Shaping a nanobody against a Rhipicephalus lipocalin

Hydrophobic side chains and charged or hydrogen-bonding groups lie close together at this site on a lipocalin from the tick Rhipicephalus. A binder has to cover the greasy patches without leaving the polar groups short of partners. The binder here was a nanobody, numbered sequentially along its chain, as was the target. All structures and changes in binding were computed, not measured.

Target sequence: MHKELLLATFILYATEMLVTTHTTPPHCAHYDMKQFLNTPEAIWTYKTTYTRNLSCEMNVMESITPSEIIYKRKFVFDQIRNEVLLRGMFLGLYPERMTVMTRGGRPVCAEILLYLAGDLSCAVIKVRPIGRRAKVRIELRVRNSSVTRGTVQADCRDYFHQAAGRRLTYQEYNRGCQHAFIFSTLNVKALNE

Starting nanobody: QVQLQESGGGLVQAGGSLRLSCAGSGRLPGINAMAWFRQAPGKEREFVSSILWGDGDTVYRDSVKGRFTIARDNAANAVYLQMNSLKPEDTAVYYCAAYKGVDTADYWGQGTQVTVSS

Backbone model:
Amino acid sequence: MHKELLLATFILYATEMLVTTHTTPPHCAHYDMKQFLNTPEAIWTYKTTYTRNLSCEMNVMESITPSEIIYKRKFVFDQIRNEVLLRGMFLGLYPERMTVMTRGGRPVCAEILLYLAGDLSCAVIKVRPIGRRAKVRIELRVRNSSVTRGTVQADCRDYFHQAAGRRLTYQEYNRGCQHAFIFSTLNVKALNE
Amino acid sequence: QVQLQESGGGLVQAGGSLRLSCAGSGRLPGINAMAWFRQAPGKEREFVSSILWGDGDTVYRDSVKGRFTIARDNAANAVYLQMNSLKPEDTAVYYCAAYKGVDTADYWGQGTQVTVSS
């Protein structure tokens, strides 16, 4: 992979984020991505506005500091269990935002926290993937304990619906997901950095 | 310091049945799921069955579907594996595991031997 092209793409994406911030009114929400992510619980992608033909996507934190998070993303694609180790970089001036890359530095996406429930159980996140054919999507993400109780806060569901607008929505999480990653004898494909 | 304890293993002829039990020595706080695994000599440990603690939903390895049944007793903090129509290839040490999360077992038992003679 050509590092100069990847770096240039990441710089252009980061510049676009800065320009967007300067051309729009300041966001009034005081949401902090770290508050949502700072948990040992798995965080499921419960619903999305754009299917990637995968299911059971979840993130598990390995470590978090004020400047970054290291986490593992797991998902099922084409009946194969996949995992990737990701690094999220926090932007000090924009606590609701995180840029995501692989452990080796390959840019993946930017994430923007649009809504965070008061009990921290769920959030609505805008995801802007890197790439020419990338489609921006809205995700409803839910901590595992809320999913297992069978409750997703109404505020999060309502906000997700509002943010999705006229877009079709898809539920990526199902009850079978609780079993999907139980275990060492299942092949899990580690994705390249 | 919760410890899981398996019991119910032994020697049985092919076609026979065994019931394995697994219980915690104390309270199992925040358990999301429990599972059975097995390991035959010289082979990797393999998944057998799992049960969600909240709603009792179950999953089975294909080779044991219809022959094995996992069940839970939330009040006793226990899980069971009823094994029917046993085959020599079911011979292994059987382990139980408990999960607070969704992908890493927090507790393991020491194992119980199941031997199925032909």
């Amino acid at each position: 992979m050509h590092k100069e092209l990847l770096l240039a793409t990441f710089i252009l994406y980061a510049t676009e984020m800065l320009v967007t911030t300067h051309t729009t009114p300041p966001h009034c929400a005081h949401y902090d991505m770290k508050q949502f992510l700072n948990t040992p619980e798995a965080i499921w992608t419960y619903k999305t506005t754009y299917t990637r033909n995968l299911s059971c996507e979840m993130n598990v934190m390995e470590s978090i500091t004020p400047s970054e998070i290291i986490y593992k993303r797991k998902f099922v694609f084409d009946q194969i269990r996949n995992e990737v180790l990701l690094r999220g970089m926090f932007l000090g001036l924009y606590p609701e935002r995180m840029t995501v890359m692989t452990r080796g530095g390959r840019p993946v996406c930017a994430e923007i926290l649009l809504y965070l429930a008061g009990d921290l159980s769920c959030a609505v996140i805008k995801v802007r993937p890197i790439g020419r054919r990338a489609k921006v999507r809205i995700e409803l993400r839910v901590r595992n304990s809320s999913v297992t109780r069978g409750t997703v806060q109404a505020d999060c569901r309502d906000y997700f619906h509002q943010a999705a607008g006229r877009r079709l929505t898809y539920q990526e999480y199902n009850r079978g997901c609780q079993h999907a990653f139980i275990f060492s004898t299942l092949n899990v494909k580690a994705l390249n950095e | 310091q919760v410890q899981l304890q398996e019991s119910g293993g032994g020697l049985v002829q092919a076609g026979g049945s065994l019931r394995l039990s697994c219980a915690g020595s104390g309270r199992l706080p925040g358990i999301n799921a429990m599972a059975w695994f097995r390991q035959a000599p010289g082979k990797e440990r393999e998944f057998v069955s799992s049960i969600l603690w909240g709603d009792g939903d179950t999953v089975y390895r294909d080779s044991v579907k219809g022959r094995f049944t996992i069940a839970r007793d939330n009040a006793a903090n226990a899980v069971y594996l009823q094994m029917n129509s046993l085959k020599p290839e079911d011979t292994a040490v059987y382990y139980c595991a408990a999960y607070k999360g969704v992908d890493t077992a927090d507790y393991w038992g020491q194992g119980t031997q199941v031997t199925v003679s032909s």

In the starting model, the binder's CDR2 met a target helix: Asp55 and Asp57 formed salt bridges with the target's Arg175, while Ser50, Leu52, Asp57 and Val59 surrounded its His179. Asn32 in CDR1 hydrogen-bonded to the target's Gln178. Framework residues Phe37 and Phe47 joined Tyr99 of CDR3 around the target's Ile182. Also in CDR3, Val102 rested against the target's Trp44 and Met58, and Asp103 paired with its Lys74.

Applied to this nanobody in the first round, T58A/V102P was predicted to benefit binding. Pro102 kept valine's contacts with the target's Trp44 and Met58 and also reached Ala42 and Asn144, while the binder's Asn32 gained a hydrogen bond to that same asparagine. Binder position 58 only grazed the target's His179 either way. Proline's compact ring may have steadied CDR3, although neither substitution was tested alone. The pair was carried into the working design.

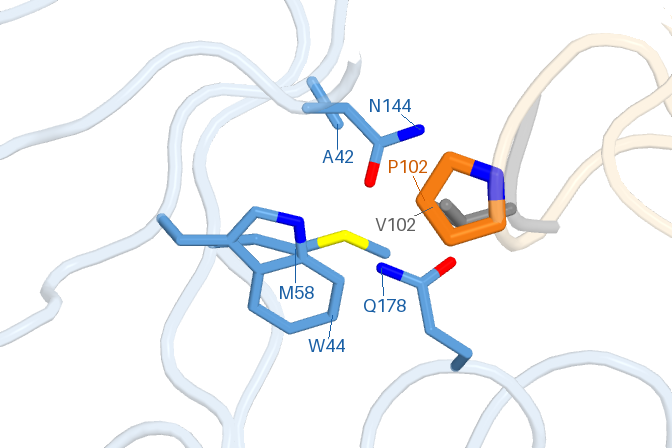
V102P beside the target's Ala42, Trp44, Met58 and Asn144, with the old side chain gray, the new one orange and target residues blue. Each close-up shows one of several predicted models, with close polar atoms joined by dashes; the text counts only contacts that most of the models share.

Predicted binding strength for the L52V variant seemed level with that of the working design. Like leucine, the shorter valine lay against the target's Gln178 and His179, so the extra carbon apparently mattered little. Leu52 stayed.

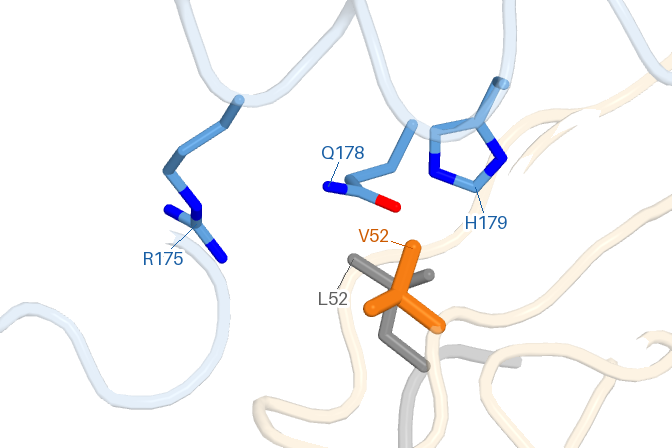
L52V with the target's Arg175, Gln178 and His179.

When N32Y/P102V was introduced, the modelled complex was much weaker. Tyr32 hydrogen-bonded to the target's Gln178, including its backbone, but lost the bond to Asn144. Val102 kept the target's Ala42 and Met58 but let go of Trp44 and Asn144, and the binder's Phe47 left the target's Ile182. Either substitution could have disturbed the fit, and both were discarded.

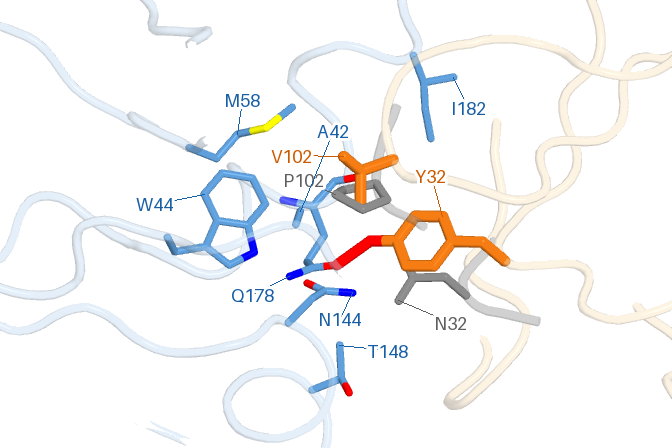
N32Y/P102V among the target's Trp44, Met58, Asn144 and Gln178.

Our model suggested that D57H enhanced recognition of the target. In the working design, Asp57 hydrogen-bonded to the target's His179 but no longer showed its original salt bridge. Histidine preserved the hydrogen bond and also settled against the target's Arg175. A flat, polar ring can lie along an arginine, which plausibly explains the gain. His57 joined the working design.

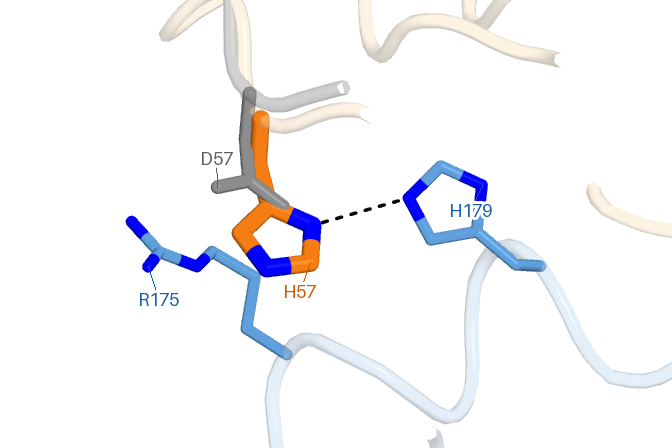
D57H next to the target's Arg175 and His179.

Computed against the updated working design, L52Y/D103H came out negative for binding. Tyr52 gave up leucine's contacts with the target's Arg175 and His179, touching Thr148 and Gln178 instead. His103 leaned on the target's Met58 and Val60 but made no salt bridge with Lys74. The bulkier ring and the missing charge were both possible causes, and the pair was dropped.

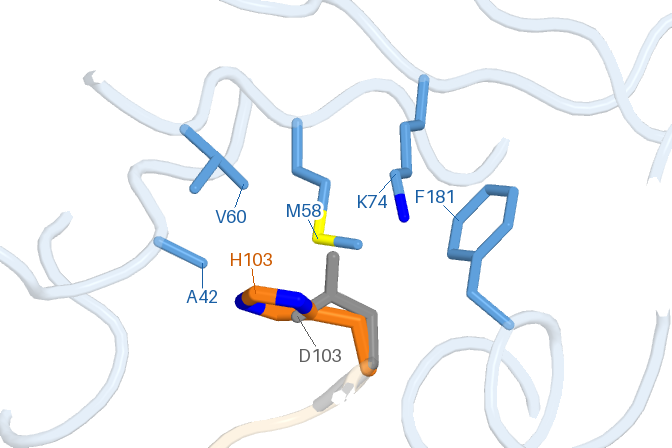
D103H near the target's Met58, Val60 and Lys74.

With P102G in place, predicted binding was far weaker than for the working design. The variant could not be placed reliably on the target, so its contacts were unknown. Glycine presumably removed the surface that covered the target's Trp44 and Met58 while also loosening the loop. Proline was retained.

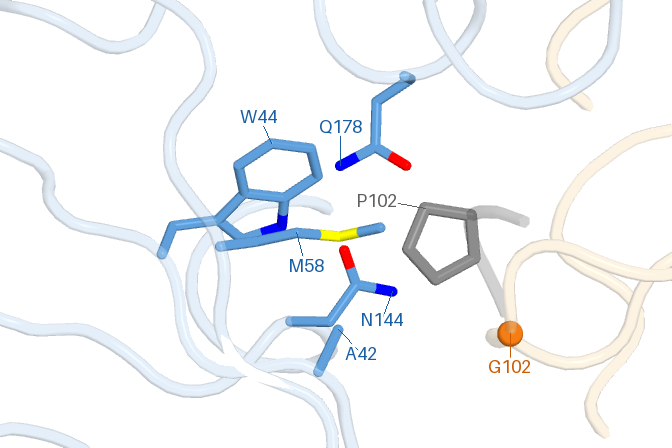
P102G, laid onto the earlier design's pose, with the target's Ala42, Trp44, Met58 and Asn144.

The next round, N32H/I51S, was predicted to be highly detrimental to binding. Like tyrosine before it, His32 engaged the target's Gln178 but lost Asn144, and the binder's Phe47 again parted from the target's Ile182. Binder position 51 had only marginal contact before and after, though replacing an isoleucine that usually points inward could have unsettled the nanobody itself. Neither substitution was kept.

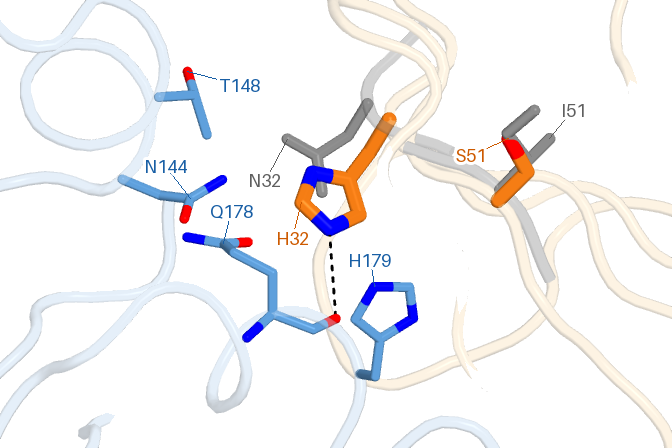
N32H/I51S with the target's Asn144, Gln178 and His179.

Modelled binding strength for the N32Y/H57S variant seemed far below that of the working design. No dependable arrangement of the complex emerged. The substitutions removed both the binder's amide bridging the target's Asn144 and Gln178 and its ring beside Arg175, and were rejected. Every ring tried at position 32 had now accompanied a large predicted loss, though always alongside another substitution.

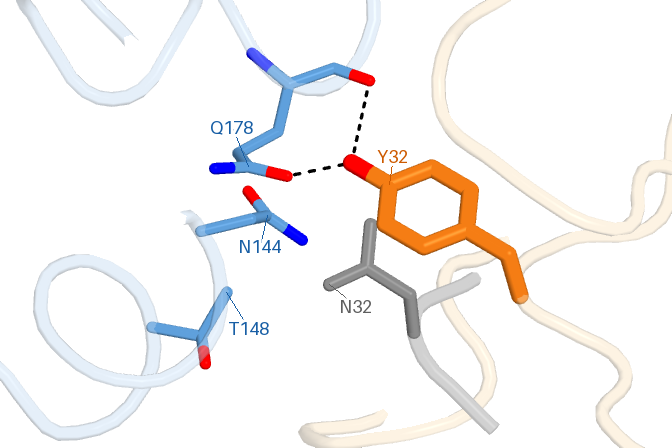
N32Y near the target's Asn144, Thr148 and Gln178.

When I31T was introduced, the predicted complex was essentially no different. Neither side chain made lasting contact with the target, which probably explains why this CDR1 position tolerated a polar group. The working design kept Ile31.

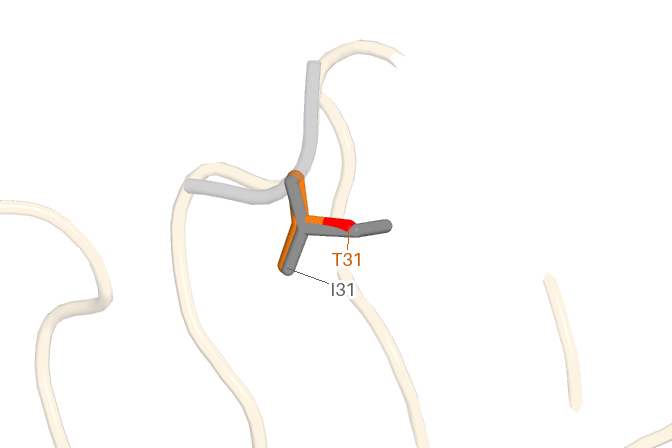
I31T, with no target residue close enough to be drawn.

The model suggested that H57R/D103G severely hindered recognition of the target. It yielded no trustworthy binding geometry, leaving only chemical inference. Arg57 would have brought a positive charge near the target's Arg175, while Gly103 had no carboxylate to offer its Lys74. The pair was set aside.

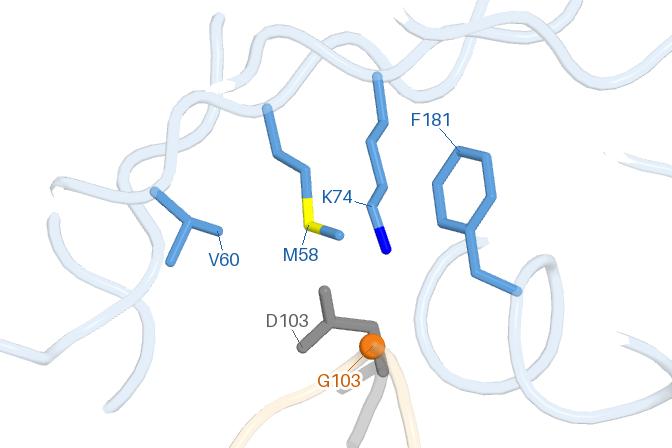
D103G with the target's Met58, Val60, Lys74 and Phe181.

Compared with the working design, G54S/D106A gave a computed outcome that was positive for binding. Ser54 just brushed the target's Thr148, where glycine had made no regular contact, and binder position 106 stayed clear of the target as either residue. These contacts did not explain the gain, and neither substitution could be credited alone. Both entered the working design.

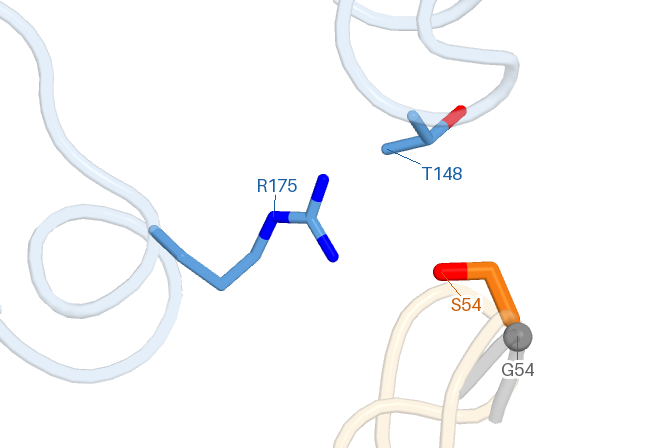
G54S near the target's Thr148 and Arg175.

With I31L/G101R in place, binding was expected to be about the same as for the working design. Leu31 remained out of contact, and Arg101 merely skimmed the target's Pro40, Val60 and Met61, which glycine had not reached. The long side chain seemed to find room but no useful partner. Neither substitution was adopted.

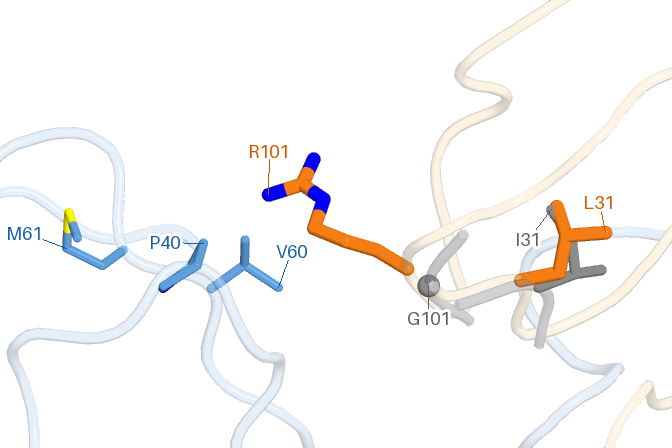
I31L/G101R, with the target's Pro40, Val60 and Met61.

Applied to the working design, S50K was predicted to harm binding greatly. Serine's hydrogen bond to the target's His179 disappeared. Lysine instead pressed against His179 and Ile182 and bonded to the backbone of Gln178, while the binder's Phe37 lost touch with the target's Ile182. A long, charged side chain probably crowded a space suited to a small hydroxyl, and Ser50 stayed.

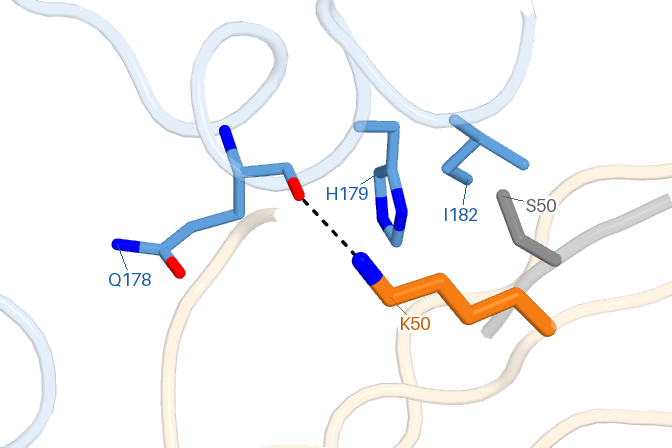
S50K among the target's Gln178, His179 and Ile182.

Predicted binding strength for the Y99R variant seemed much lower than for the working design. Arg99 still touched the target's Ile182 and added hydrogen bonds to the backbone of Phe181 and Ile182. However, the binder's Phe37 and Phe47 both lost that isoleucine, and its Asn32 lost the target's Asn144. New contacts elsewhere, including a salt bridge from binder Lys65 to target Glu193, did not compensate. The charge had apparently disrupted an aromatic cradle, so Tyr99 was kept.

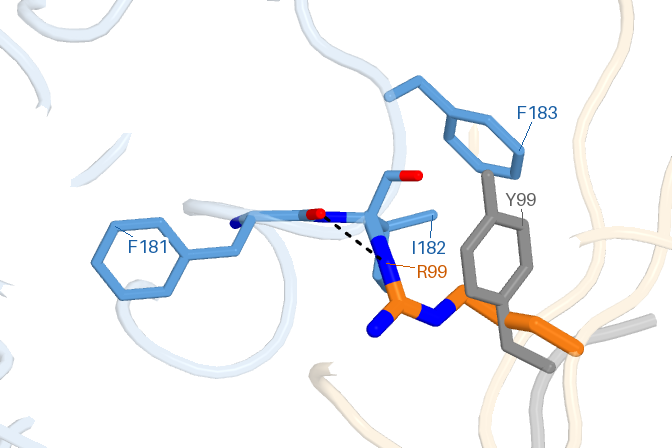
Y99R beside the target's Phe181, Ile182 and Phe183.

When D103K was introduced, the modelled complex was far weaker. Lysine lost aspartate's salt bridge with the target's Lys74 and its contact with Met58, touching only Val60. Like charges probably repelled, and Asp103 stayed. The earlier histidine and glycine variants had also lacked the negative charge and also fared worse.

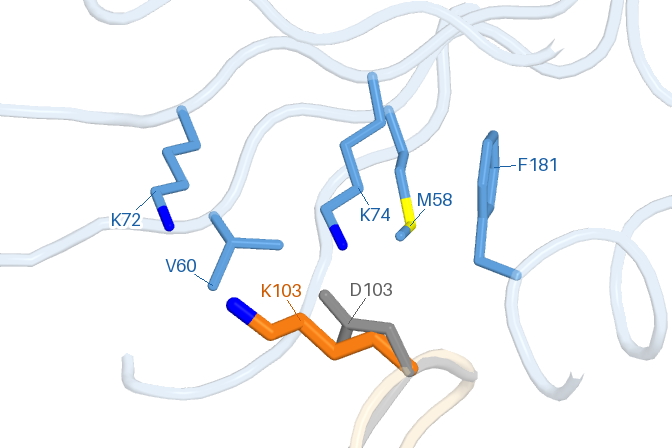
D103K with the target's Met58, Val60, Lys72 and Lys74.

The best design overall carried G54S/D57H/T58A/V102P/D106A. It was predicted to bind far better than the starting nanobody, and its interface was modelled with confidence.

Final nanobody: QVQLQESGGGLVQAGGSLRLSCAGSGRLPGINAMAWFRQAPGKEREFVSSILWSDGHAVYRDSVKGRFTIARDNAANAVYLQMNSLKPEDTAVYYCAAYKGPDTAAYWGQGTQVTVSS

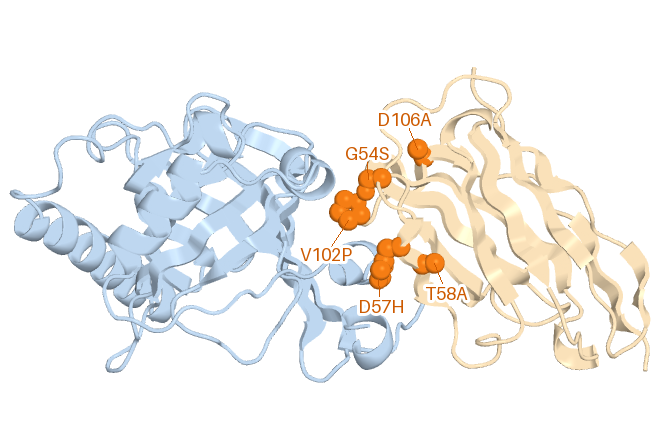
The final complex, with the target pale blue, the binder pale orange and side chains that differ from the start as orange spheres.

For this target, the predictions favor aromatic binder residues at 37, 47 and 99 around the target's Ile182, and a compact proline at 102 against its Trp44 and Met58. Along the target's helix, they favor a small hydroxyl at binder position 50 for His179, a modest aliphatic residue at 52, and histidine at 57 to serve both Arg175 and His179. The binder's Asp55 and Val59 also lined that helix but were never varied. The target's Lys74 appears to want an acidic partner at 103, and its Asn144 and Gln178 a small amide at 32, though the latter rests on paired substitutions. The predictions argue against positive charge at binder positions 50, 99 and 103, glycine at 102 and, less certainly, rings at 32 and 52. New hydrogen bonds are not expected to pay when they come at the cost of the aromatic packing around the target's Ile182.